# Editing an antibody Fv against a Flammeovirga HTH domain-containing protein

The target is an HTH domain-containing protein from Flammeovirga.

Target sequence: MLLQKQLLRIERIDHLIRKRGTGTPKELAHKLEITDRTLRSLLAQMRELGAEIYYDSHRMSYVYSKPHRFFFGYIHEDAVNSIKQVN

Starting Fv, with heavy (H:) and light (L:) chains each numbered sequentially: VH: QVQLVQSGAEVRKPGASVTVSCKTSGYTFTEANIVWVRQAPGQGLEWMGVIYPYDGGAYFAQKFKGRVTLTRDTSTSTVFMELSSLRSDDTAIYYCARETLSKTGEYLFQIIDFWGQGTLVTVSS VL: DIVMTQSPLSLPVTPGEAASISCRSSQSVLDVDGINYLDWYLQKPGQSPQLLIYLGSNRDTGVPHRFSGSGSGTEFTLKISRVEAEDVGVYYCMQTLQRTTFGQGTKVEIK

This is the structural model for those sequences.
């Protein structure tokens, strides 16, 4: 199975959520060219990873209830320390 | 004890503007939205718009775009609805209501859970 | 816009009888996420509206069990198993999938 494919889909959903550009749940599945079942699975996985997602009918988009961002990949250990100093 | 307290009744002539205030208490003002719904005499409920007090963003029903302005004052936890270019068919009770997130299982969803008392706006010559 | 159509518009009932209110949407409010984006409100005489049922069938906190919501997609029903005097008022369905629109209301009154 293609772990990278799933991570790239989650990254794209995250981008669309942050831009308030998902559309309705049906429109999102269409934009991603995936089935309804696959969309539900991806949203469930995002929620398991800690995303607090709801559908906002006024914006017609999925949104985060608090500022969130999905990231995957490796960063250098020095970058980890500078992130911790943000205040 | 969430409360939404609206300003008093208003009388206006056609072509004027009116502002209705909605003062909130009993919750953190920026953590929920305020929707506006009106009801003409003897008629049903009509959704007008919503303001997000966090950033002041607002969305409106198409019918009201260009005539409704929603603003908020975070220091007083108050939302203001201004309706301009009034017509006689704008005579109605105007409600503000709190839209918050609720949870069932793992799903978050929006509900409208508390309503103001309503403000009668009468437009007559 | 999604048009919400209620029937009947007026419903006189005898106390203790059941009441049934229909709400039809012009397009499905059940989306691919499996959620019916449909709520029910009651407006008692002289009062602001109050939530009864959310997402098709879930009772709000403190709502008596004589109220039940059912249906899916384009057709929804609110039932009151034994109408009480305090249940008089106007009942509204409201869709929350594409913006927000109300049905025209069903007035329940004691005859």
């Amino acid at each position: 199975m293609l772990l990278q494919k799933q991570l790239l889909r989650i990254e794209r959903i995250d981008h669309l959520i942050r831009k308030r550009g998902t559309g309705t749940p049906k429109e999102l599945a269409h934009k991603l060219e995936i089935t309804d079942r696959t969309l539900r699975s991806l949203l469930a996985q995002m929620r398991e990873l800690g995303a607090e997602i709801y559908y906002d009918s006024h914006r017609m988009s999925y949104v985060y209830s608090k500022p969130h961002r999905f990231f995957f990949g490796y960063i250098h250990e020095d970058a980890v320390n500078s992130i911790k100093q943000v205040n | 004890q969430v409360q939404l307290v609206q300003s008093g009744a208003e009388v206006r002539k056609p072509g004027a503007s009116v502002t209705v205030s909605c003062k909130t208490s009993g919750y953190t003002f920026t953590e929920a939205n305020i929707v506006w719904v009106r009801q003409a005499p003897g008629q049903g409920l009509e959704w007008m718009g919503v303001i997000y007090p966090y950033d002041g963003g607002a969305y409106f029903a198409q019918k009201f775009k260009g005539r409704v302005t929603l603003t908020r004052d975070t220091s007083t936890s108050t939302v203001f609805m201004e309706l301009s270019s009034l017509r006689s068919d704008d005579t109605a009770i105007y409600y503000c209501a709190r839209e918050t997130l609720s949870k069932t299982g793992e799903y978050l969803f929006q509900i409208i859970d508390f309503w103001g008392q309503g403000t009668l706006v009468t437009v007559s010559s | 816009d999604i048009v919400m159509t209620q029937s009947p518009l007026s419903l006189p009932v005898t106390p203790g009888e059941a009441a049934s209110i229909s709400c039809r949407s012009s397009q499905s409010v059940l989306d691919v996420d499996g959620i019916n984006y449909l709520d029910w409100y009651l407006q008692k005489p002289g009062q602001s509206p109050q939530l009864l049922i959310y997402l098709g069938s879930n009772r709000d906190t403190g709502v008596p069990h004589r109220f039940s919501g059912s249906g899916s997609g384009t057709e929804f029903t609110l039932k009151i198993s034994r109408v009480e005097a305090e249940d008089v008022g106007v009942y509204y369905c409201m869709q929350t999938l594409q913006r927000t629109t109300f049905g025209q209301g069903t007035k329940v009154e004691i005859k």

All structures and binding outcomes described here come from computation, not measurement.

## Variant 1: H:Leu108Phe and L:Leu97Phe

With H:Leu108Phe in CDR-H3 and L:Leu97Phe in CDR-L3, the Fv is predicted to bind more weakly than the starting design, which remains the baseline. H:Phe108 rests against target Glu52, as the leucine does. L:Phe97 keeps its packing and backbone hydrogen bond with target Tyr55 and also reaches target Pro25. Among the shifts elsewhere, L:Val32 loses its backbone hydrogen bond to target Arg40 and L:Gln98 leaves target Met60, so accommodating the rings may carry a cost.

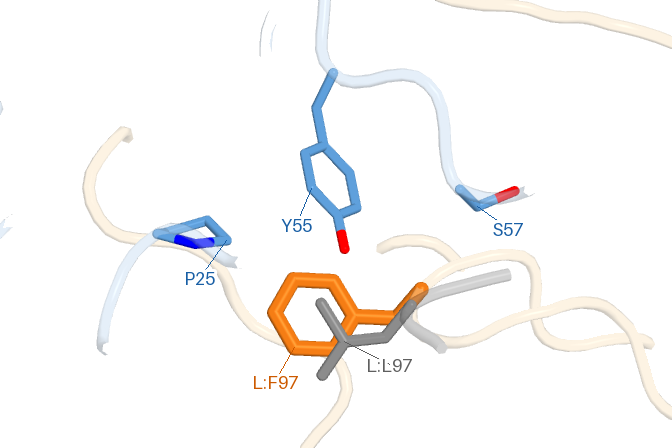
L:Leu97Phe is shown with target Pro25, Tyr55 and Ser57, with the old side chain gray, the new one orange and the target residues blue. Only one of the repeated predictions is pictured each time, with dashes for its possible hydrogen bonds; the text goes by what most predictions agree on, which may be fewer bonds.

## Variant 2: H:Leu108Asn and L:Leu97Phe

Pairing H:Leu108Asn with L:Leu97Phe also underperforms in silico and is dropped. The polar asparagine gives up target Glu52 and only grazes target Ile53 and Tyr54, while L:Phe97 behaves as before. The shared phenylalanine is a suspect, but both replacements of H:Leu108 could be unfavorable too.

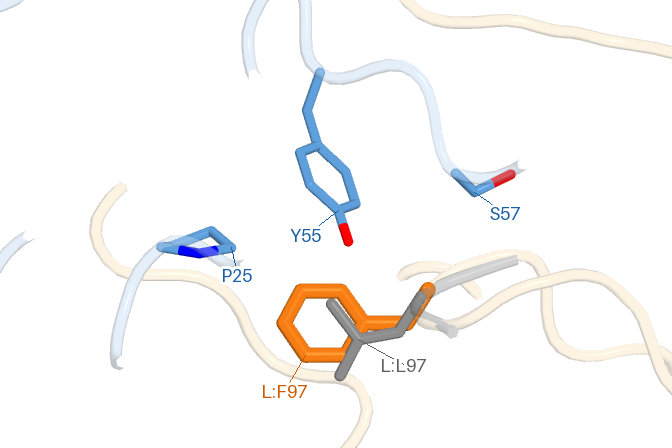
L:Leu97Phe appears beside target Pro25, Tyr55 and Ser57.

## Variant 3: L:Tyr37Trp and L:Leu97Met

After L:Tyr37Trp in CDR-L1 and L:Leu97Met, computed binding goes down, so the baseline stands. Both positions still lie against target Tyr55, and the methionine adds target Pro25. L:Thr96 gains a backbone hydrogen bond to target Ser57, while L:Val32 loses its bond to target Arg40. These exchanges do not clearly explain the decline.

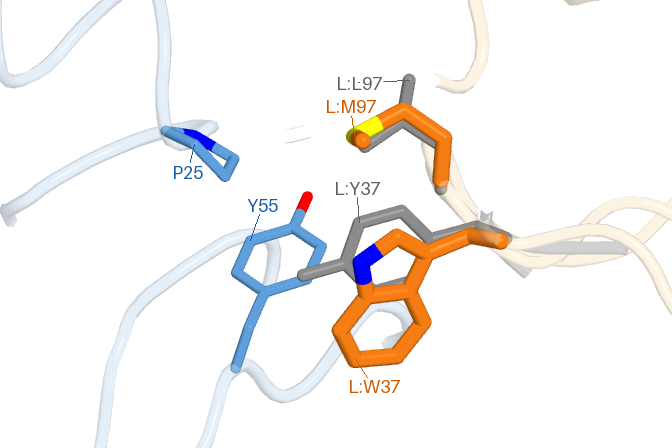
L:Leu97Met and L:Tyr37Trp are drawn with target Pro25 and Tyr55.

## Variant 4: H:Leu101Tyr and L:Arg99Leu

The variant carrying H:Leu101Tyr in CDR-H3 and L:Arg99Leu in CDR-L3 is expected to be a weaker binder and is set aside. The tyrosine retains target Tyr54 and extends to target Ser65. L:Leu99 preserves the backbone hydrogen bonds to target Ser57, but its side chain meets target His58 instead of Met60. Neither edit can be singled out.

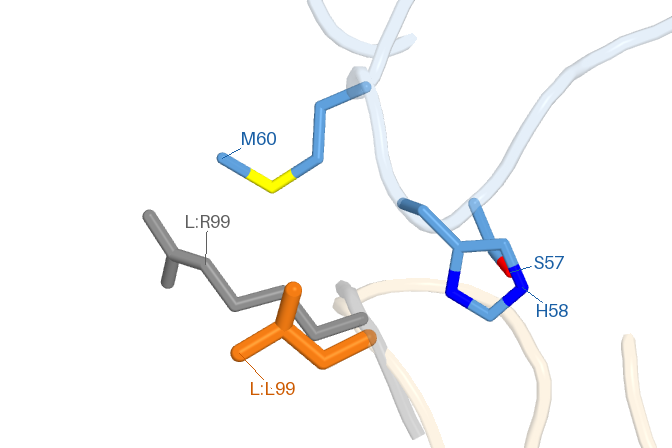
L:Arg99Leu is shown near target Ser57, His58 and Met60.

## Variant 5: H:Gln110Leu, H:Ile111Val and L:Leu97Met

Combining H:Gln110Leu and H:Ile111Val in CDR-H3 with L:Leu97Met outperforms the baseline in silico, and all three edits are carried forward. H:Leu110 loses the glutamine's hydrogen bond to the backbone of target Ser57 but stays against target Tyr54 and Asp56. Neither H:Ile111 nor its replacement makes a lasting target contact. L:Met97 again adds target Pro25 to its hold on Tyr55, and L:Thr96 again bonds to target Ser57.

Nonpolar side chains plausibly suit these tyrosine and proline rings. Since the methionine also appears in variant 3, its accompanying edits evidently matter, and the credit belongs to the set.

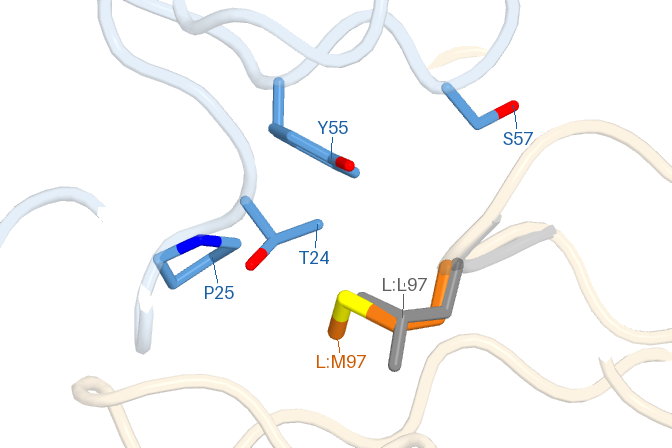
L:Leu97Met is drawn with target Thr24, Pro25, Tyr55 and Ser57.

## Variant 6: L:Asp33Glu and L:Gly34Glu

With L:Asp33Glu and L:Gly34Glu in CDR-L1, the Fv is predicted to bind more tightly and becomes the baseline. Beforehand, L:Asp33 forms salt bridges with target Arg40 and Arg47, while L:Gly34 has no stable partner. Now the longer L:Glu33 pairs with Arg47 and leans on target Leu43, and L:Glu34 pairs with Arg40. Giving each arginine its own carboxylate probably complements this positively charged helix better.

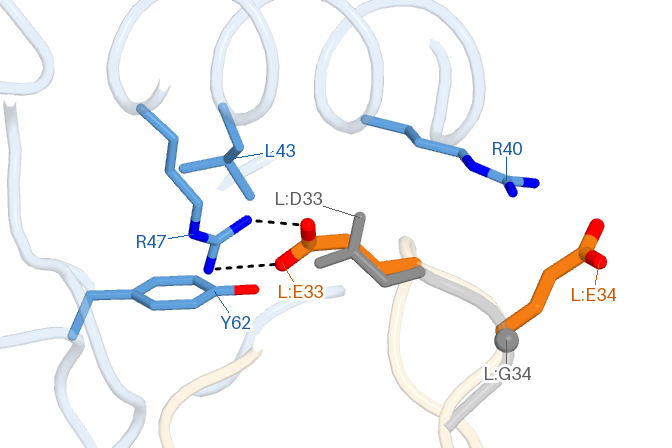
L:Asp33Glu and L:Gly34Glu appear with target Arg40, Leu43, Arg47 and Tyr62.

## Variant 7: H:Tyr107Phe and L:Thr96Ser

The pair H:Tyr107Phe in CDR-H3 and L:Thr96Ser in CDR-L3 is predicted to be neutral and is not adopted. Either ring merely brushes target Arg47. L:Ser96 keeps the hydrogen bond to target Ser57, which uses the binder's backbone and so presumably has little need of the threonine's methyl group.

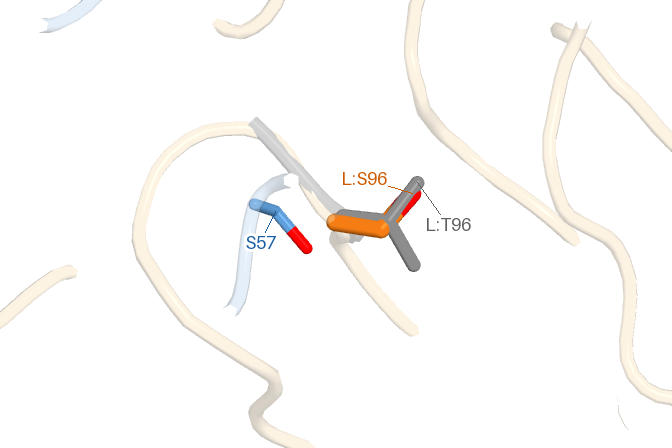
L:Thr96Ser is shown beside target Ser57.

## Variant 8: H:Lys103Arg and L:Arg99Gly

Introducing H:Lys103Arg in CDR-H3 and L:Arg99Gly leaves computed binding about level, and the baseline is unchanged. H:Lys103 has no regular target partner, and the arginine only skims target Glu52. L:Gly99 loses the packing against target Met60 yet retains the backbone hydrogen bonds to target Ser57. The main chain seems to do most of the work here.

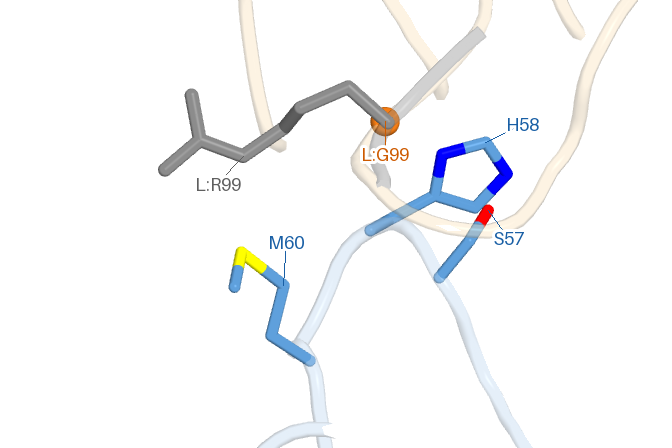
L:Arg99Gly is drawn with target Ser57, His58 and Met60.

## Variant 9: H:Leu108Phe, L:Thr96Asn and L:Thr100Pro

Together, H:Leu108Phe, L:Thr96Asn and L:Thr100Pro are predicted to be strongly deleterious and are discarded. The phenylalanine keeps target Glu52, but the CDR-L3 contacts rearrange. L:Asn96 bonds to target Ser57 through its side chain instead of its backbone, and L:Pro100 presses on target His58, which the threonine only grazes. L:Arg99 loses its backbone-to-backbone bond with Ser57, and L:Gln98 leaves target Thr24 and Met60. Proline's restricted backbone may distort the loop, though its effect is not isolated.

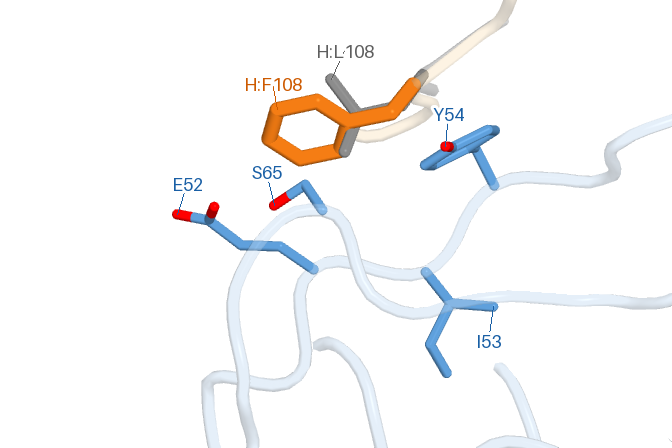
H:Leu108Phe appears with target Glu52, Ile53, Tyr54 and Ser65.

## Variant 10: H:Tyr54Phe, H:Glu99Lys and H:Phe109Tyr

With H:Tyr54Phe in CDR-H2, plus H:Glu99Lys and H:Phe109Tyr in CDR-H3, computed binding goes down sharply, and none is kept. H:Lys99 still touches target His58 but lacks the glutamate's hydrogen bond, and H:Tyr59 slips off that histidine. A new bond from L:Thr100 to His58 apparently does not compensate. Charge reversal is a plausible cause, as the other contacts change little: H:Phe54 loses faint contact with target Arg20 and Arg59, and H:Tyr109 still skims target Tyr54.

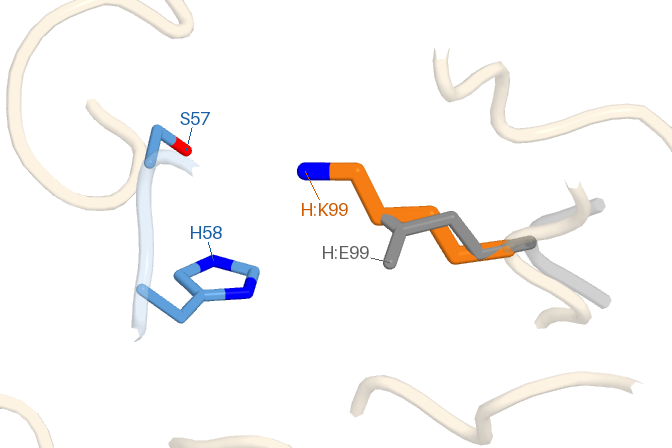
H:Glu99Lys is shown with target Ser57 and His58.

## Variant 11: H:Phe109Arg, L:Leu30Asn and L:Val32Leu

An Fv bearing H:Phe109Arg with the CDR-L1 edits L:Leu30Asn and L:Val32Leu is expected to be a much weaker binder, so the baseline holds. H:Arg109 and L:Asn30 lose marginal contacts with target Tyr54 and Lys26, respectively. L:Leu32 trades target Lys26 for Arg40, and L:Glu33 leaves target Leu43. The larger leucine may displace its loop, or the lost hydrophobic residues may be needed to support the loops.

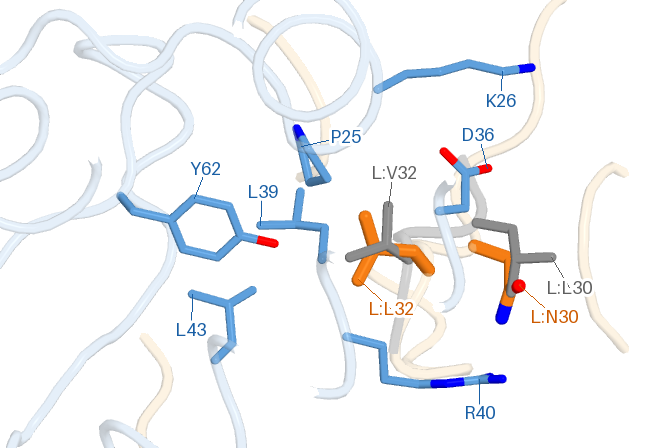
L:Val32Leu and L:Leu30Asn are drawn with target Pro25, Lys26, Asp36, Leu39, Arg40, Leu43 and Tyr62.

## Variant 12: H:Tyr59Phe and H:Phe109Ser

The combination of H:Tyr59Phe in CDR-H2 and H:Phe109Ser underperforms by a wide margin in silico and is dropped. H:Phe59 stays against target His58 and Arg59, and H:Ser109 loses only a glancing contact with target Tyr54. The target contacts do not account for so large a fall.

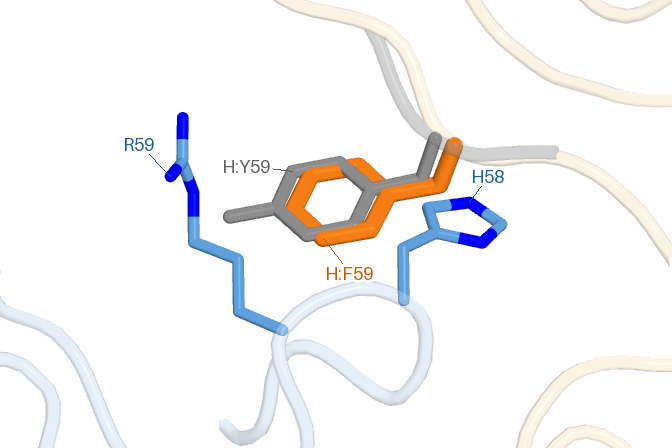
H:Tyr59Phe appears beside target His58 and Arg59.

## Variant 13: H:Tyr59Phe and H:Tyr107Phe

When H:Tyr59Phe comes with H:Tyr107Phe, the result is predicted to be neutral, and the baseline stays. Without their hydroxyls, H:Phe59 still lies on target His58 and Arg59, and H:Phe107 still brushes target Arg47. This points to H:Phe109Ser as the likely liability in variant 12. Perhaps H:Phe109 holds CDR-H3 in shape despite hardly meeting the target.

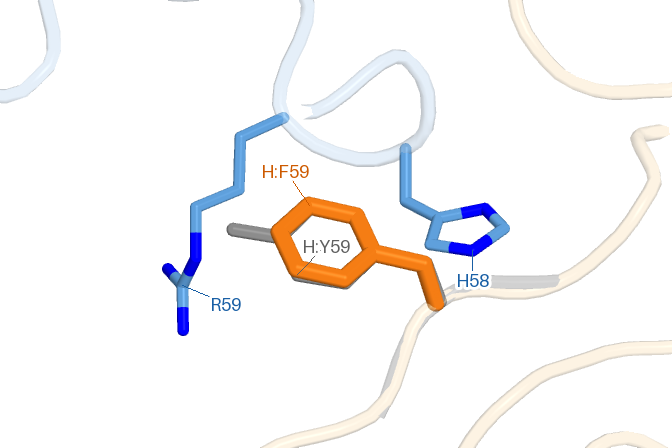
H:Tyr59Phe is drawn with target His58 and Arg59.

## Variant 14: L:Met97Gln and L:Gln98Leu

With L:Met97Gln and L:Gln98Leu in CDR-L3, the Fv is predicted to bind more weakly, and neither edit is retained. L:Gln97 keeps the backbone hydrogen bond to target Tyr55 but no longer nestles against that ring or target Pro25. L:Leu98 holds target Met60 and loses Thr24. Glutamine is close to methionine in size, so its polarity may be what suits this patch poorly.

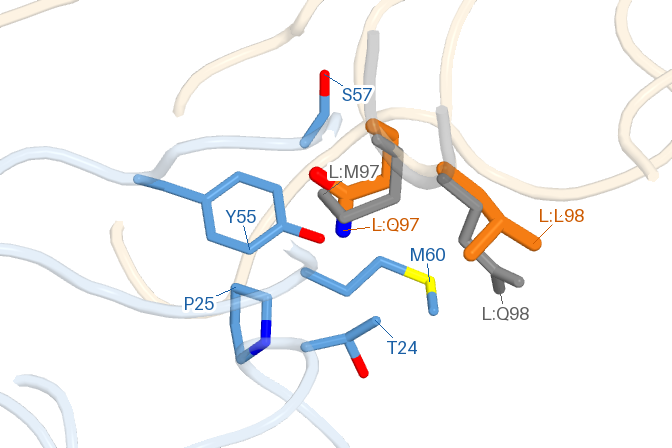
L:Met97Gln and L:Gln98Leu are shown with target Thr24, Pro25, Tyr55, Ser57 and Met60.

## Variant 15: H:Leu101Tyr, H:Tyr107Asn and L:Glu34Arg

After H:Leu101Tyr, H:Tyr107Asn and L:Glu34Arg, computed binding goes down steeply, and the edits are discarded. L:Arg34 replaces the salt bridge to target Arg40 with a nearby positive charge, and H:Tyr101 moves from target Tyr54 to Ser65. Repulsion probably contributes, outweighing gains such as a hydrogen bond from H:Asn107 to target Arg47 and a salt bridge from H:Asp55 to target Arg20.

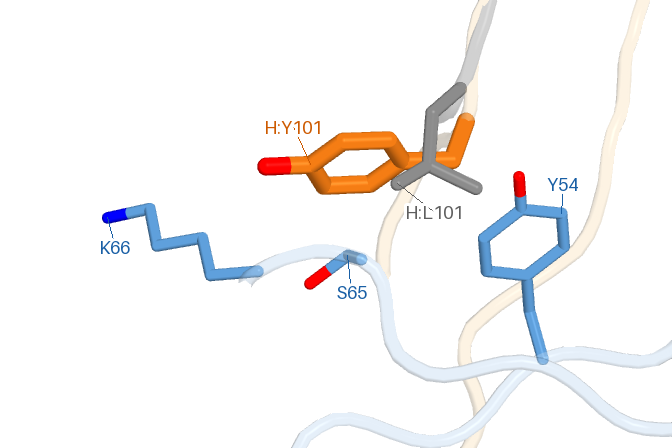
H:Leu101Tyr appears with target Tyr54, Ser65 and Lys66.

## The final design and what the target wants

Variant 6 is the best design overall, carrying H:Gln110Leu, H:Ile111Val, L:Asp33Glu, L:Gly34Glu and L:Leu97Met. It is predicted to bind more tightly than the start, and its interface is modelled with moderate confidence.

Final sequence: VH: QVQLVQSGAEVRKPGASVTVSCKTSGYTFTEANIVWVRQAPGQGLEWMGVIYPYDGGAYFAQKFKGRVTLTRDTSTSTVFMELSSLRSDDTAIYYCARETLSKTGEYLFLVIDFWGQGTLVTVSS VL: DIVMTQSPLSLPVTPGEAASISCRSSQSVLDVEEINYLDWYLQKPGQSPQLLIYLGSNRDTGVPHRFSGSGSGTEFTLKISRVEAEDVGVYYCMQTMQRTTFGQGTKVEIK

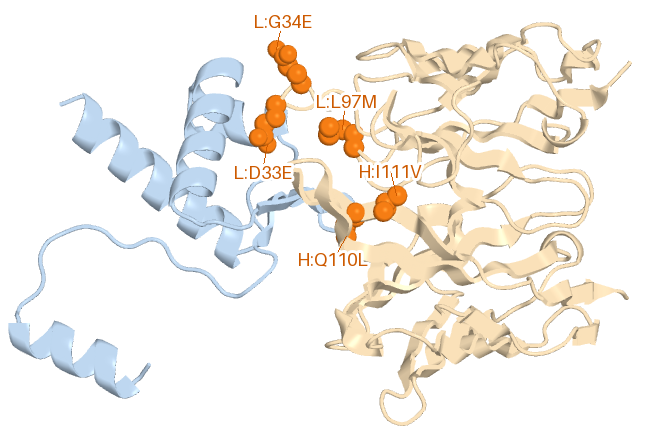
The final complex is shown with the target pale blue, the binder pale orange and the side chains that differ from the start as orange spheres.

The predictions favor acidic side chains, L:Glu33 and L:Glu34, opposite target Arg47 and Arg40. They also favor moderately sized nonpolar ones: L:Val32 and L:Met97 around target Pro25, and H:Leu101 and H:Leu110 on target Tyr54. L:Tyr37 joins the methionine on target Tyr55. Target His58 sits among H:Trp47, H:Val50, H:Tyr52 and H:Tyr59, with H:Glu99 as its hydrogen-bond partner, while the CDR-L3 backbone engages target Tyr55 and Ser57.

The hydroxyls of H:Tyr59 and H:Tyr107 and the side chain of L:Arg99 appear dispensable. Although grouped edits leave individual causes uncertain, the predictions argue against positive charge in place of L:Glu34 or H:Glu99, larger aromatics at L:Tyr37, L:Met97, H:Leu101 or H:Leu108, and a polar replacement for L:Met97. They favor keeping H:Phe109 and leaving the CDR-L3 backbone undisturbed.